# Fitting a minibinder to a nucleotidyltransferase

A phenylalanine on a loop between helices offers a binder a broad aromatic surface on this target, a nucleotidyltransferase from Desulfurobacteriaceae. The binder is a 70-residue helical protein. Every structure and outcome here is computed, and none is measured.

Target sequence: MEIKKLEELEKALKNFEDSLKIDLSEFPSFVRDVLESGQVQKFEMSYELFWKVGKELLARLEGIDAGSPRRVFKSLFQLGYLTYEELEVCLSMLEDRNLLSHVYRREVVESVLPKLRDYLNLMKSVLVRFREVLESD

Starting binder: HKSPKQRKLYRAAAKVVKSFIKDNKIMIAELDEMAKDAGLSEEARKIRKARHKYLLVLQKEKVIAAKLLQ

Computed backbone of the complex, before any changes:
Amino acid sequence: MEIKKLEELEKALKNFEDSLKIDLSEFPSFVRDVLESGQVQKFEMSYELFWKVGKELLARLEGIDAGSPRRVFKSLFQLGYLTYEELEVCLSMLEDRNLLSHVYRREVVESVLPKLRDYLNLMKSVLVRFREVLESD
Amino acid sequence: HKSPKQRKLYRAAAKVVKSFIKDNKIMIAELDEMAKDAGLSEEARKIRKARHKYLLVLQKEKVIAAKLLQ
Repeated sequence: MEIKKLEELEKALKNFEDSLKIDLSEFPSFVRDVLESGQVQKFEMSYELFWKVGKELLARLEGIDAGSPRRVFKSLFQLGYLTYEELEVCLSMLEDRNLLSHVYRREVVESVLPKLRDYLNLMKSVLVRFREVLESD
Repeated sequence: HKSPKQRKLYRAAAKVVKSFIKDNKIMIAELDEMAKDAGLSEEARKIRKARHKYLLVLQKEKVIAAKLLQ
């Protein structure tokens, strides 16, 4: 796995985290709508990097070529890289990402917004674990 | 009138909105390149429609960033 891809994910998570520090309640609705949509977009960008980093970890360390985010997350769990609780959050992210791509966007954005901090925290903690695993190899 | 605390908050939000602007400019440029490759096909029409949606989002973001810095 290239160190550069881990750095890209780390940078994306920092940008996502910074976007979430804004207290939306301080702003009128027309500003809030733009902030909310952008926060969700940062999640989508971070999520895409996150599962692809997991895919490359599996290929490098286990010789597994997982072809979908669902296979990546399930394989990471089966091999002990994720706890069961972490797997549940990953699968929740997968479902929300799919809904954002294909279905009624306003209602989906509203349902995803309250989960974004938990999603950020999950991806940050798993990224730390990926670095530790790669360093011990 | 904005308090010093509100001015600081609005500047922080403007910085975040500027990061959204950067992301959407990159996406529009990528869609422009894809449309050149597709020519006049039905695929090119779908790409230009998507580009237009991102352009509208970008225009809103620019207006909001300016208002936050007033």

Each mutant carries substitutions in the binder and is compared with the current lead, initially the starting design.

## 1. F20→N

Does the F20→N mutant hold the target better or worse than the current lead? Worse, by prediction. F20, on binder helix 1, rests against target S19, L35, G38 and K42, while asparagine reaches only G38. Binder A13 also loses target I22. The small, neutral side chain probably gives up packing without offering anything in return.

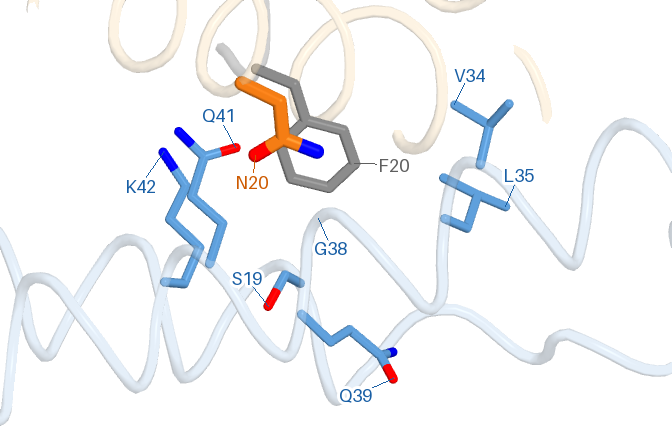
F20→N near target S19, L35, G38 and K42, with the old side chain gray, the new one orange and target residues blue. Only one of the repeated predictions is pictured each time, with dashes for its possible hydrogen bonds; a bond that most other predictions lack is treated as absent in the text.

## 2. K62→L

Which way does K62→L move predicted binding? Upward. The lysine on helix 2 has no steady partner, whereas leucine meets target V34, a plausible hydrophobic match. The pose also shifts: binder F20, D23 and M27 gain contacts while A13 and I64 lose some, so the benefit may be distributed. This mutant becomes the current lead.

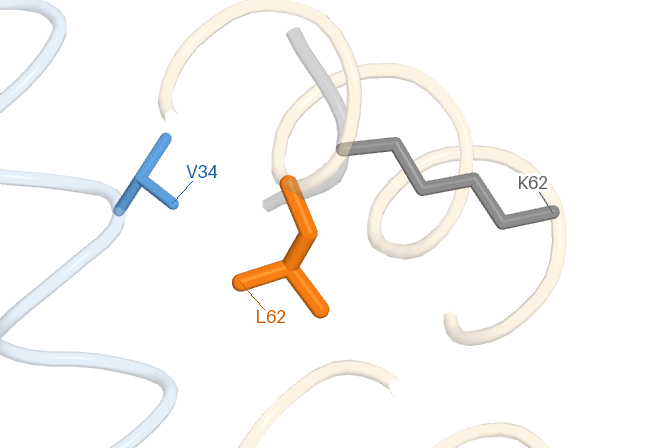
K62→L beside target V34, with the old binder laid onto the new pose.

## 3. R51→I

True or false: the R51→I mutant binds less tightly? True, it is predicted to bind far less tightly. R51, on helix 2, forms a salt bridge with target E44, despite the like charge of target R97 nearby. Isoleucine touches target S101 instead, and binder Y54 trades target Y104 for R105. Losing the charge pair is the likeliest cause.

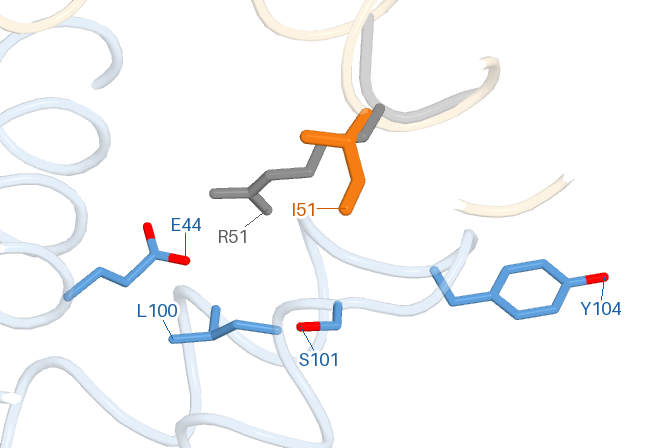
R51→I among target E44, S101 and Y104.

## 4. A13→M and Y54→W

Are A13→M and Y54→W likely to reinforce the interaction? No, they are predicted to undermine it severely. On helix 1, methionine keeps alanine's contact with target F27. On helix 2, tryptophan stays against target Y104 but loses tyrosine's hydrogen bond to target S37. Further along, binder E61, A65 and L68 change or lose partners. Extra bulk may unseat the helix, though neither substitution can be blamed alone.

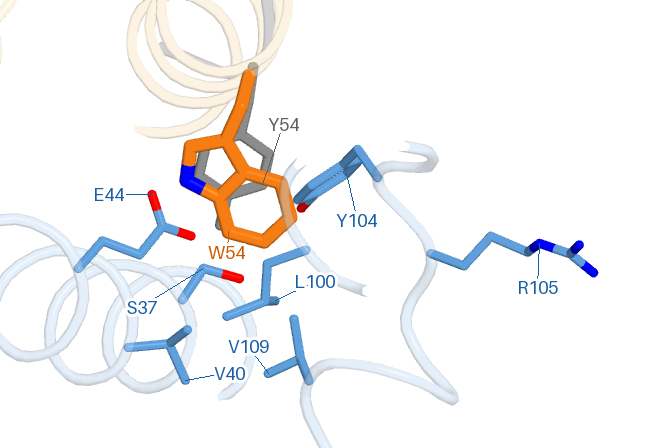
Y54→W near target S37 and Y104, with the old binder laid onto the new pose.

## 5. Y10→W and I26→T

Is the mutant with Y10→W and I26→T worse at binding? No, it is predicted to be equivalent. Both positions lie on helix 1. Tryptophan leans on target F27 as tyrosine does, suggesting either ring serves, and neither residue at position 26 steadily touches the target.

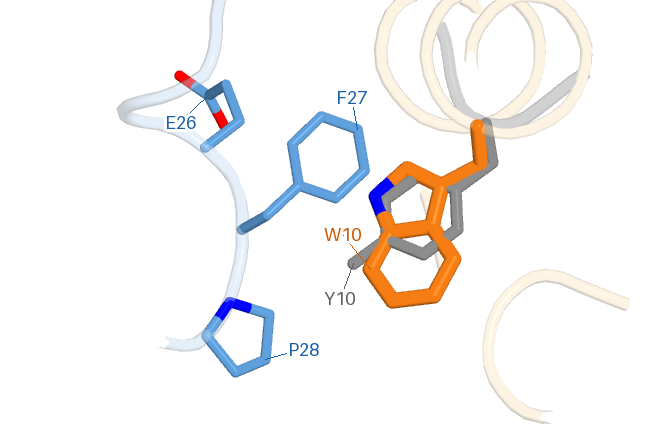
Y10→W beside target E26, F27 and P28.

## 6. E61→S

If E61→S is introduced, is binding predicted to drop? No, it stays level. Glutamate and serine both touch target F30 from helix 2, so this contact seems to need neither length nor charge.

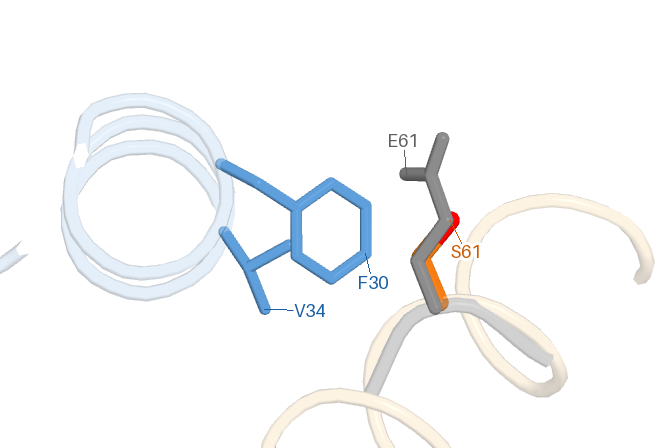
E61→S near target F30 and V34.

## 7. Q6→M

Is binding better or worse with Q6→M? Neither; the prediction is about equal. Early in helix 1, glutamine has no steady partner, while methionine reaches target E26. A nonpolar touch on a charged residue at the rim probably adds little.

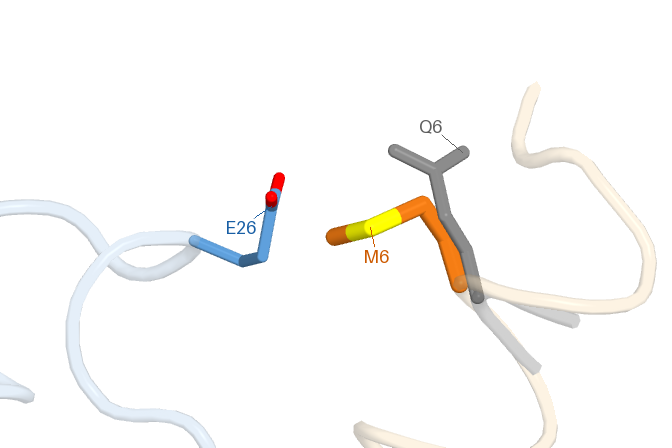
Q6→M beside target E26.

## 8. A65→V

In which direction does A65→V send binding? Upward, in the model. Alanine on helix 2 touches only target V34, while valine spans target F30, V31 and V34. Binder E61 also gains V34, though L68 and L69 lose V31. The branched side chain appears to fill this hydrophobic patch better, and the mutant becomes the current lead.

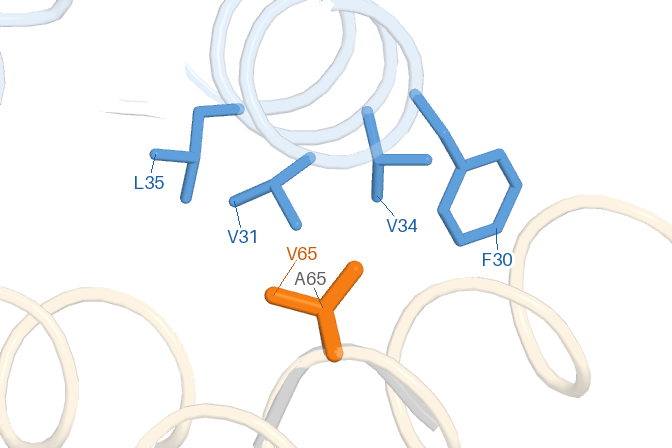
A65→V against target F30, V31 and V34.

## 9. F20→D and L58→F

True or false: F20→D with L58→F loosens binding? False; predicted binding tightens. Aspartate gives up most of phenylalanine's packing, keeping target G38, but forms a salt bridge with target K42. On helix 2, F58 adds target V34 to leucine's contact with S37, and binder R51 gains target Y104.

The charge may supply what asparagine lacked at position 20, or F58 may outweigh a loss there. Neither is tested alone, and both enter the current lead.

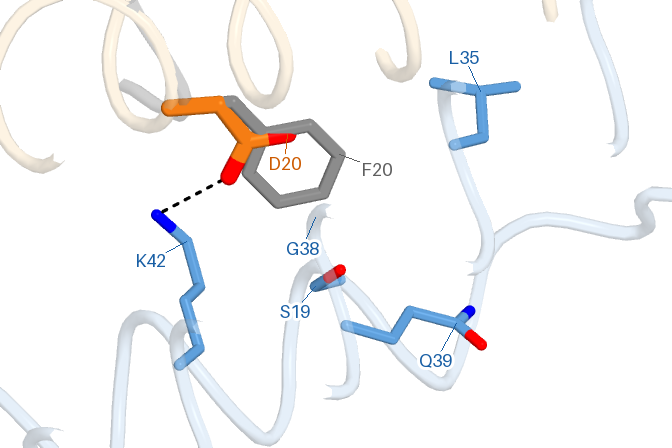
F20→D near target L35, G38 and K42.

## 10. Y54→G

Is Y54→G likely to reinforce the interaction? No, it likely leaves it as is. Glycine removes the ring that lies against target Y104, so that contact appears dispensable in the current lead. If position 54 contributed to the failure of mutant 4, crowding is a better guess than the loss of tyrosine.

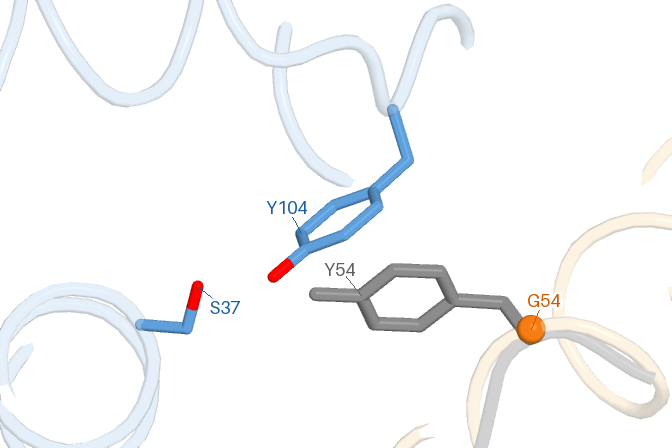
Y54→G near target S37 and Y104.

## 11. N24→V

Is the N24→V mutant a worse binder? No, it is computed to be equivalent. Asparagine on helix 1 hydrogen-bonds to target Q41, which valine only grazes. Binder F58 picks up target G38 and Q41, perhaps offsetting the loss.

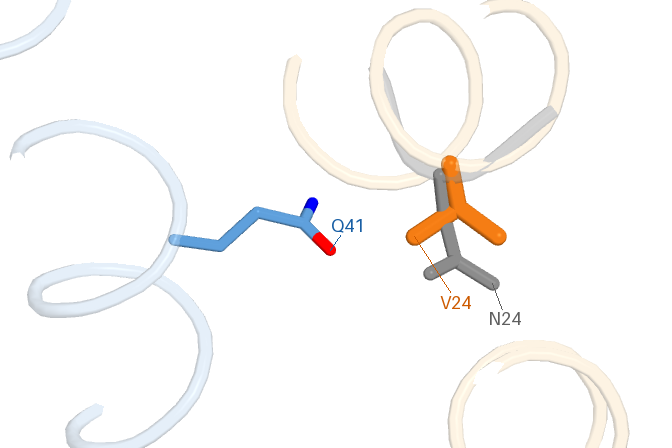
N24→V beside target Q41.

## 12. A12→W

Suppose A12→W is introduced: does predicted binding fall? No, it holds steady. Alanine on helix 1 just brushes target I22. Tryptophan lies against target D18, K21 and I22 and hydrogen-bonds to the D18 backbone. These contacts do not explain the lack of gain.

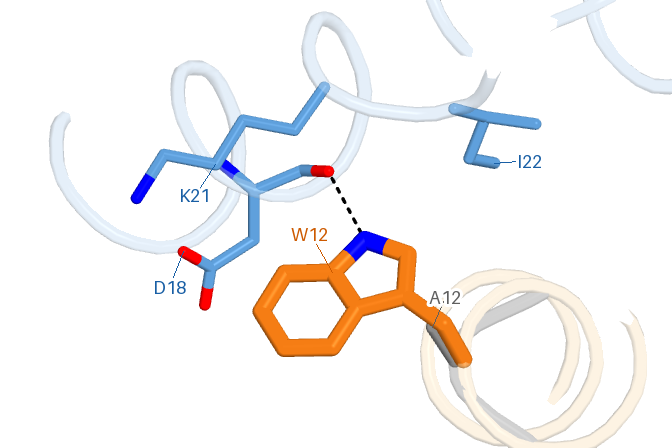
A12→W against target D18, K21 and I22.

## 13. L55→P and L68→K

With L55→P and L68→K, how does the mutant compare with the current lead? It is predicted to bind far worse. The two helix 2 leucines only skim target Q41 and V31, respectively. The mutant cannot be placed reliably, so its contacts are unknown. Proline may break the helix, and lysine may suit the hydrophobic surroundings poorly, but the effects cannot be separated.

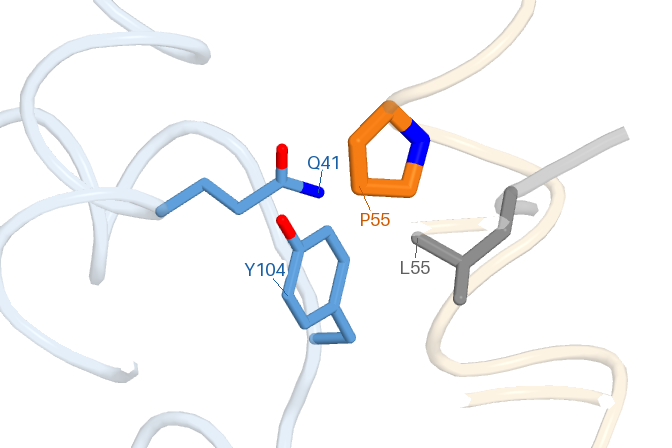
L55→P near target Q41 and Y104, with the mutant laid onto the earlier design's pose.

## 14. I47→M

Which way does I47→M shift binding? In neither direction, according to the model. Both side chains rest on target H102 from helix 2, so the exact hydrophobic shape seems unimportant.

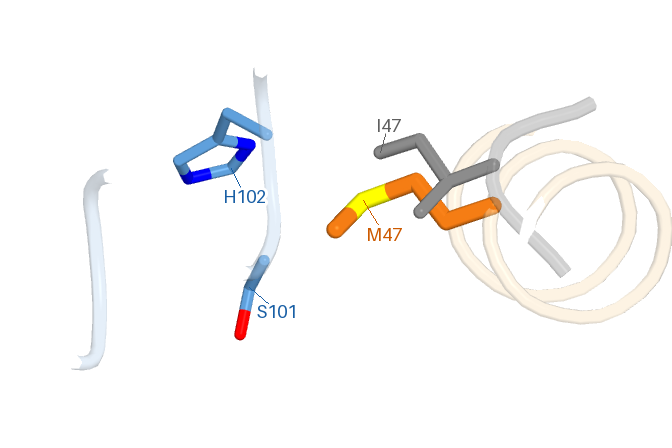
I47→M beside target S101 and H102.

## 15. L9→H and L62→I

True or false: the mutant with L9→H and L62→I binds less tightly? True, and the predicted loss is large. L9, on helix 1, contacts target E26 and F27; histidine touches F27 and P28 and hydrogen-bonds to the E26 backbone. I62 adds target F30 and V31 to leucine's V34.

However, the pose shifts. Binder Y10 leaves target F27, binder V16 leaves target S19, and binder S19 loses its hydrogen bond to target K42. This rearrangement may outweigh the local gains, and either substitution could cause it.

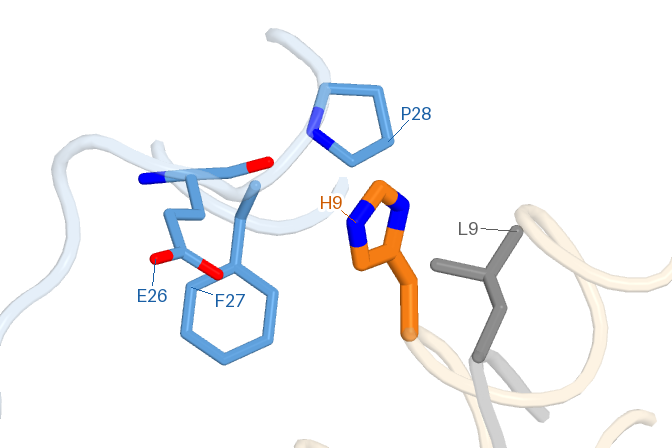
L9→H near target E26, F27 and P28, with the old binder laid onto the new pose.

## 16. M27→F

Is M27→F likely to strengthen the interaction? No, it is expected to stay much the same. Methionine on helix 1 touches target Q41 and M45. The ring keeps both and adds target E44, probably a poor partner for a nonpolar group.

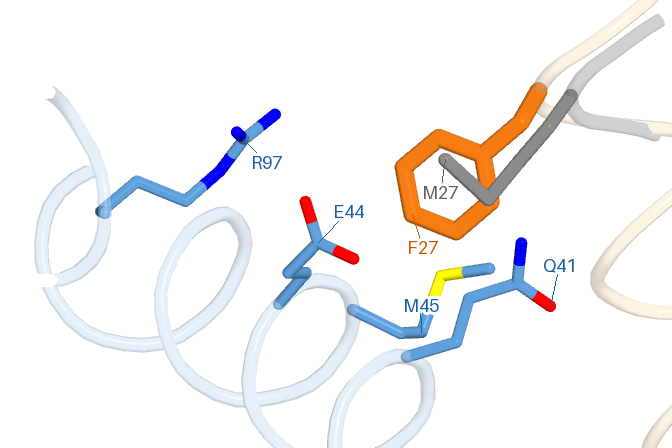
M27→F near target Q41, E44 and M45.

## What does this target want from a binder?

The best design is mutant 9, carrying F20→D, L58→F, K62→L and A65→V. It is predicted to bind far better than the starting design, with a confidently modelled interface.

Final binder: HKSPKQRKLYRAAAKVVKSDIKDNKIMIAELDEMAKDAGLSEEARKIRKARHKYLLVFQKELVIVAKLLQ

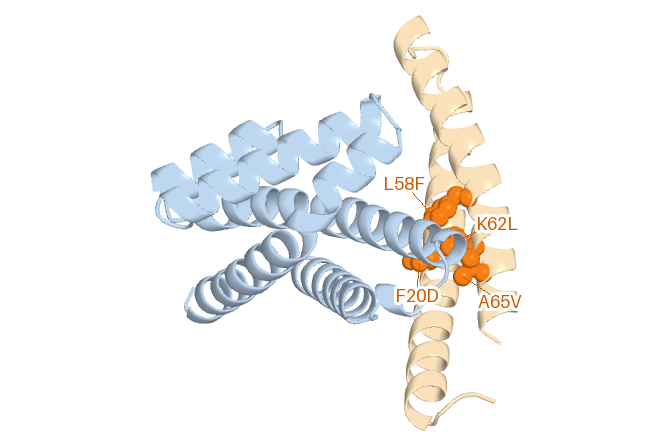
The final complex, with the target pale blue, the binder pale orange and side chains that differ from the start as orange spheres.

The predictions favor hydrophobic side chains over target F30, V31 and V34. Binder L62 and V65 each help alone, and F58 joins them as part of a successful pair. Binder L9, Y10, A13 and L69 cover target F27, with either tyrosine or tryptophan accepted at position 10.

They also favor complementary charges: arginine at binder position 51 for target E44, and D20 and D23 around target K42, although those aspartates are not tested individually. Binder positions 6, 12, 24, 27, 47 and 61 tolerate the substitutions tried, and position 54 tolerates glycine.

The changes to avoid are asparagine at position 20, loss of the arginine at 51, and the pairs A13→M with Y54→W, L55→P with L68→K, and L9→H with L62→I. Extra contacts alone do not reliably improve predicted binding, particularly at the rim or when they come at the cost of established ones.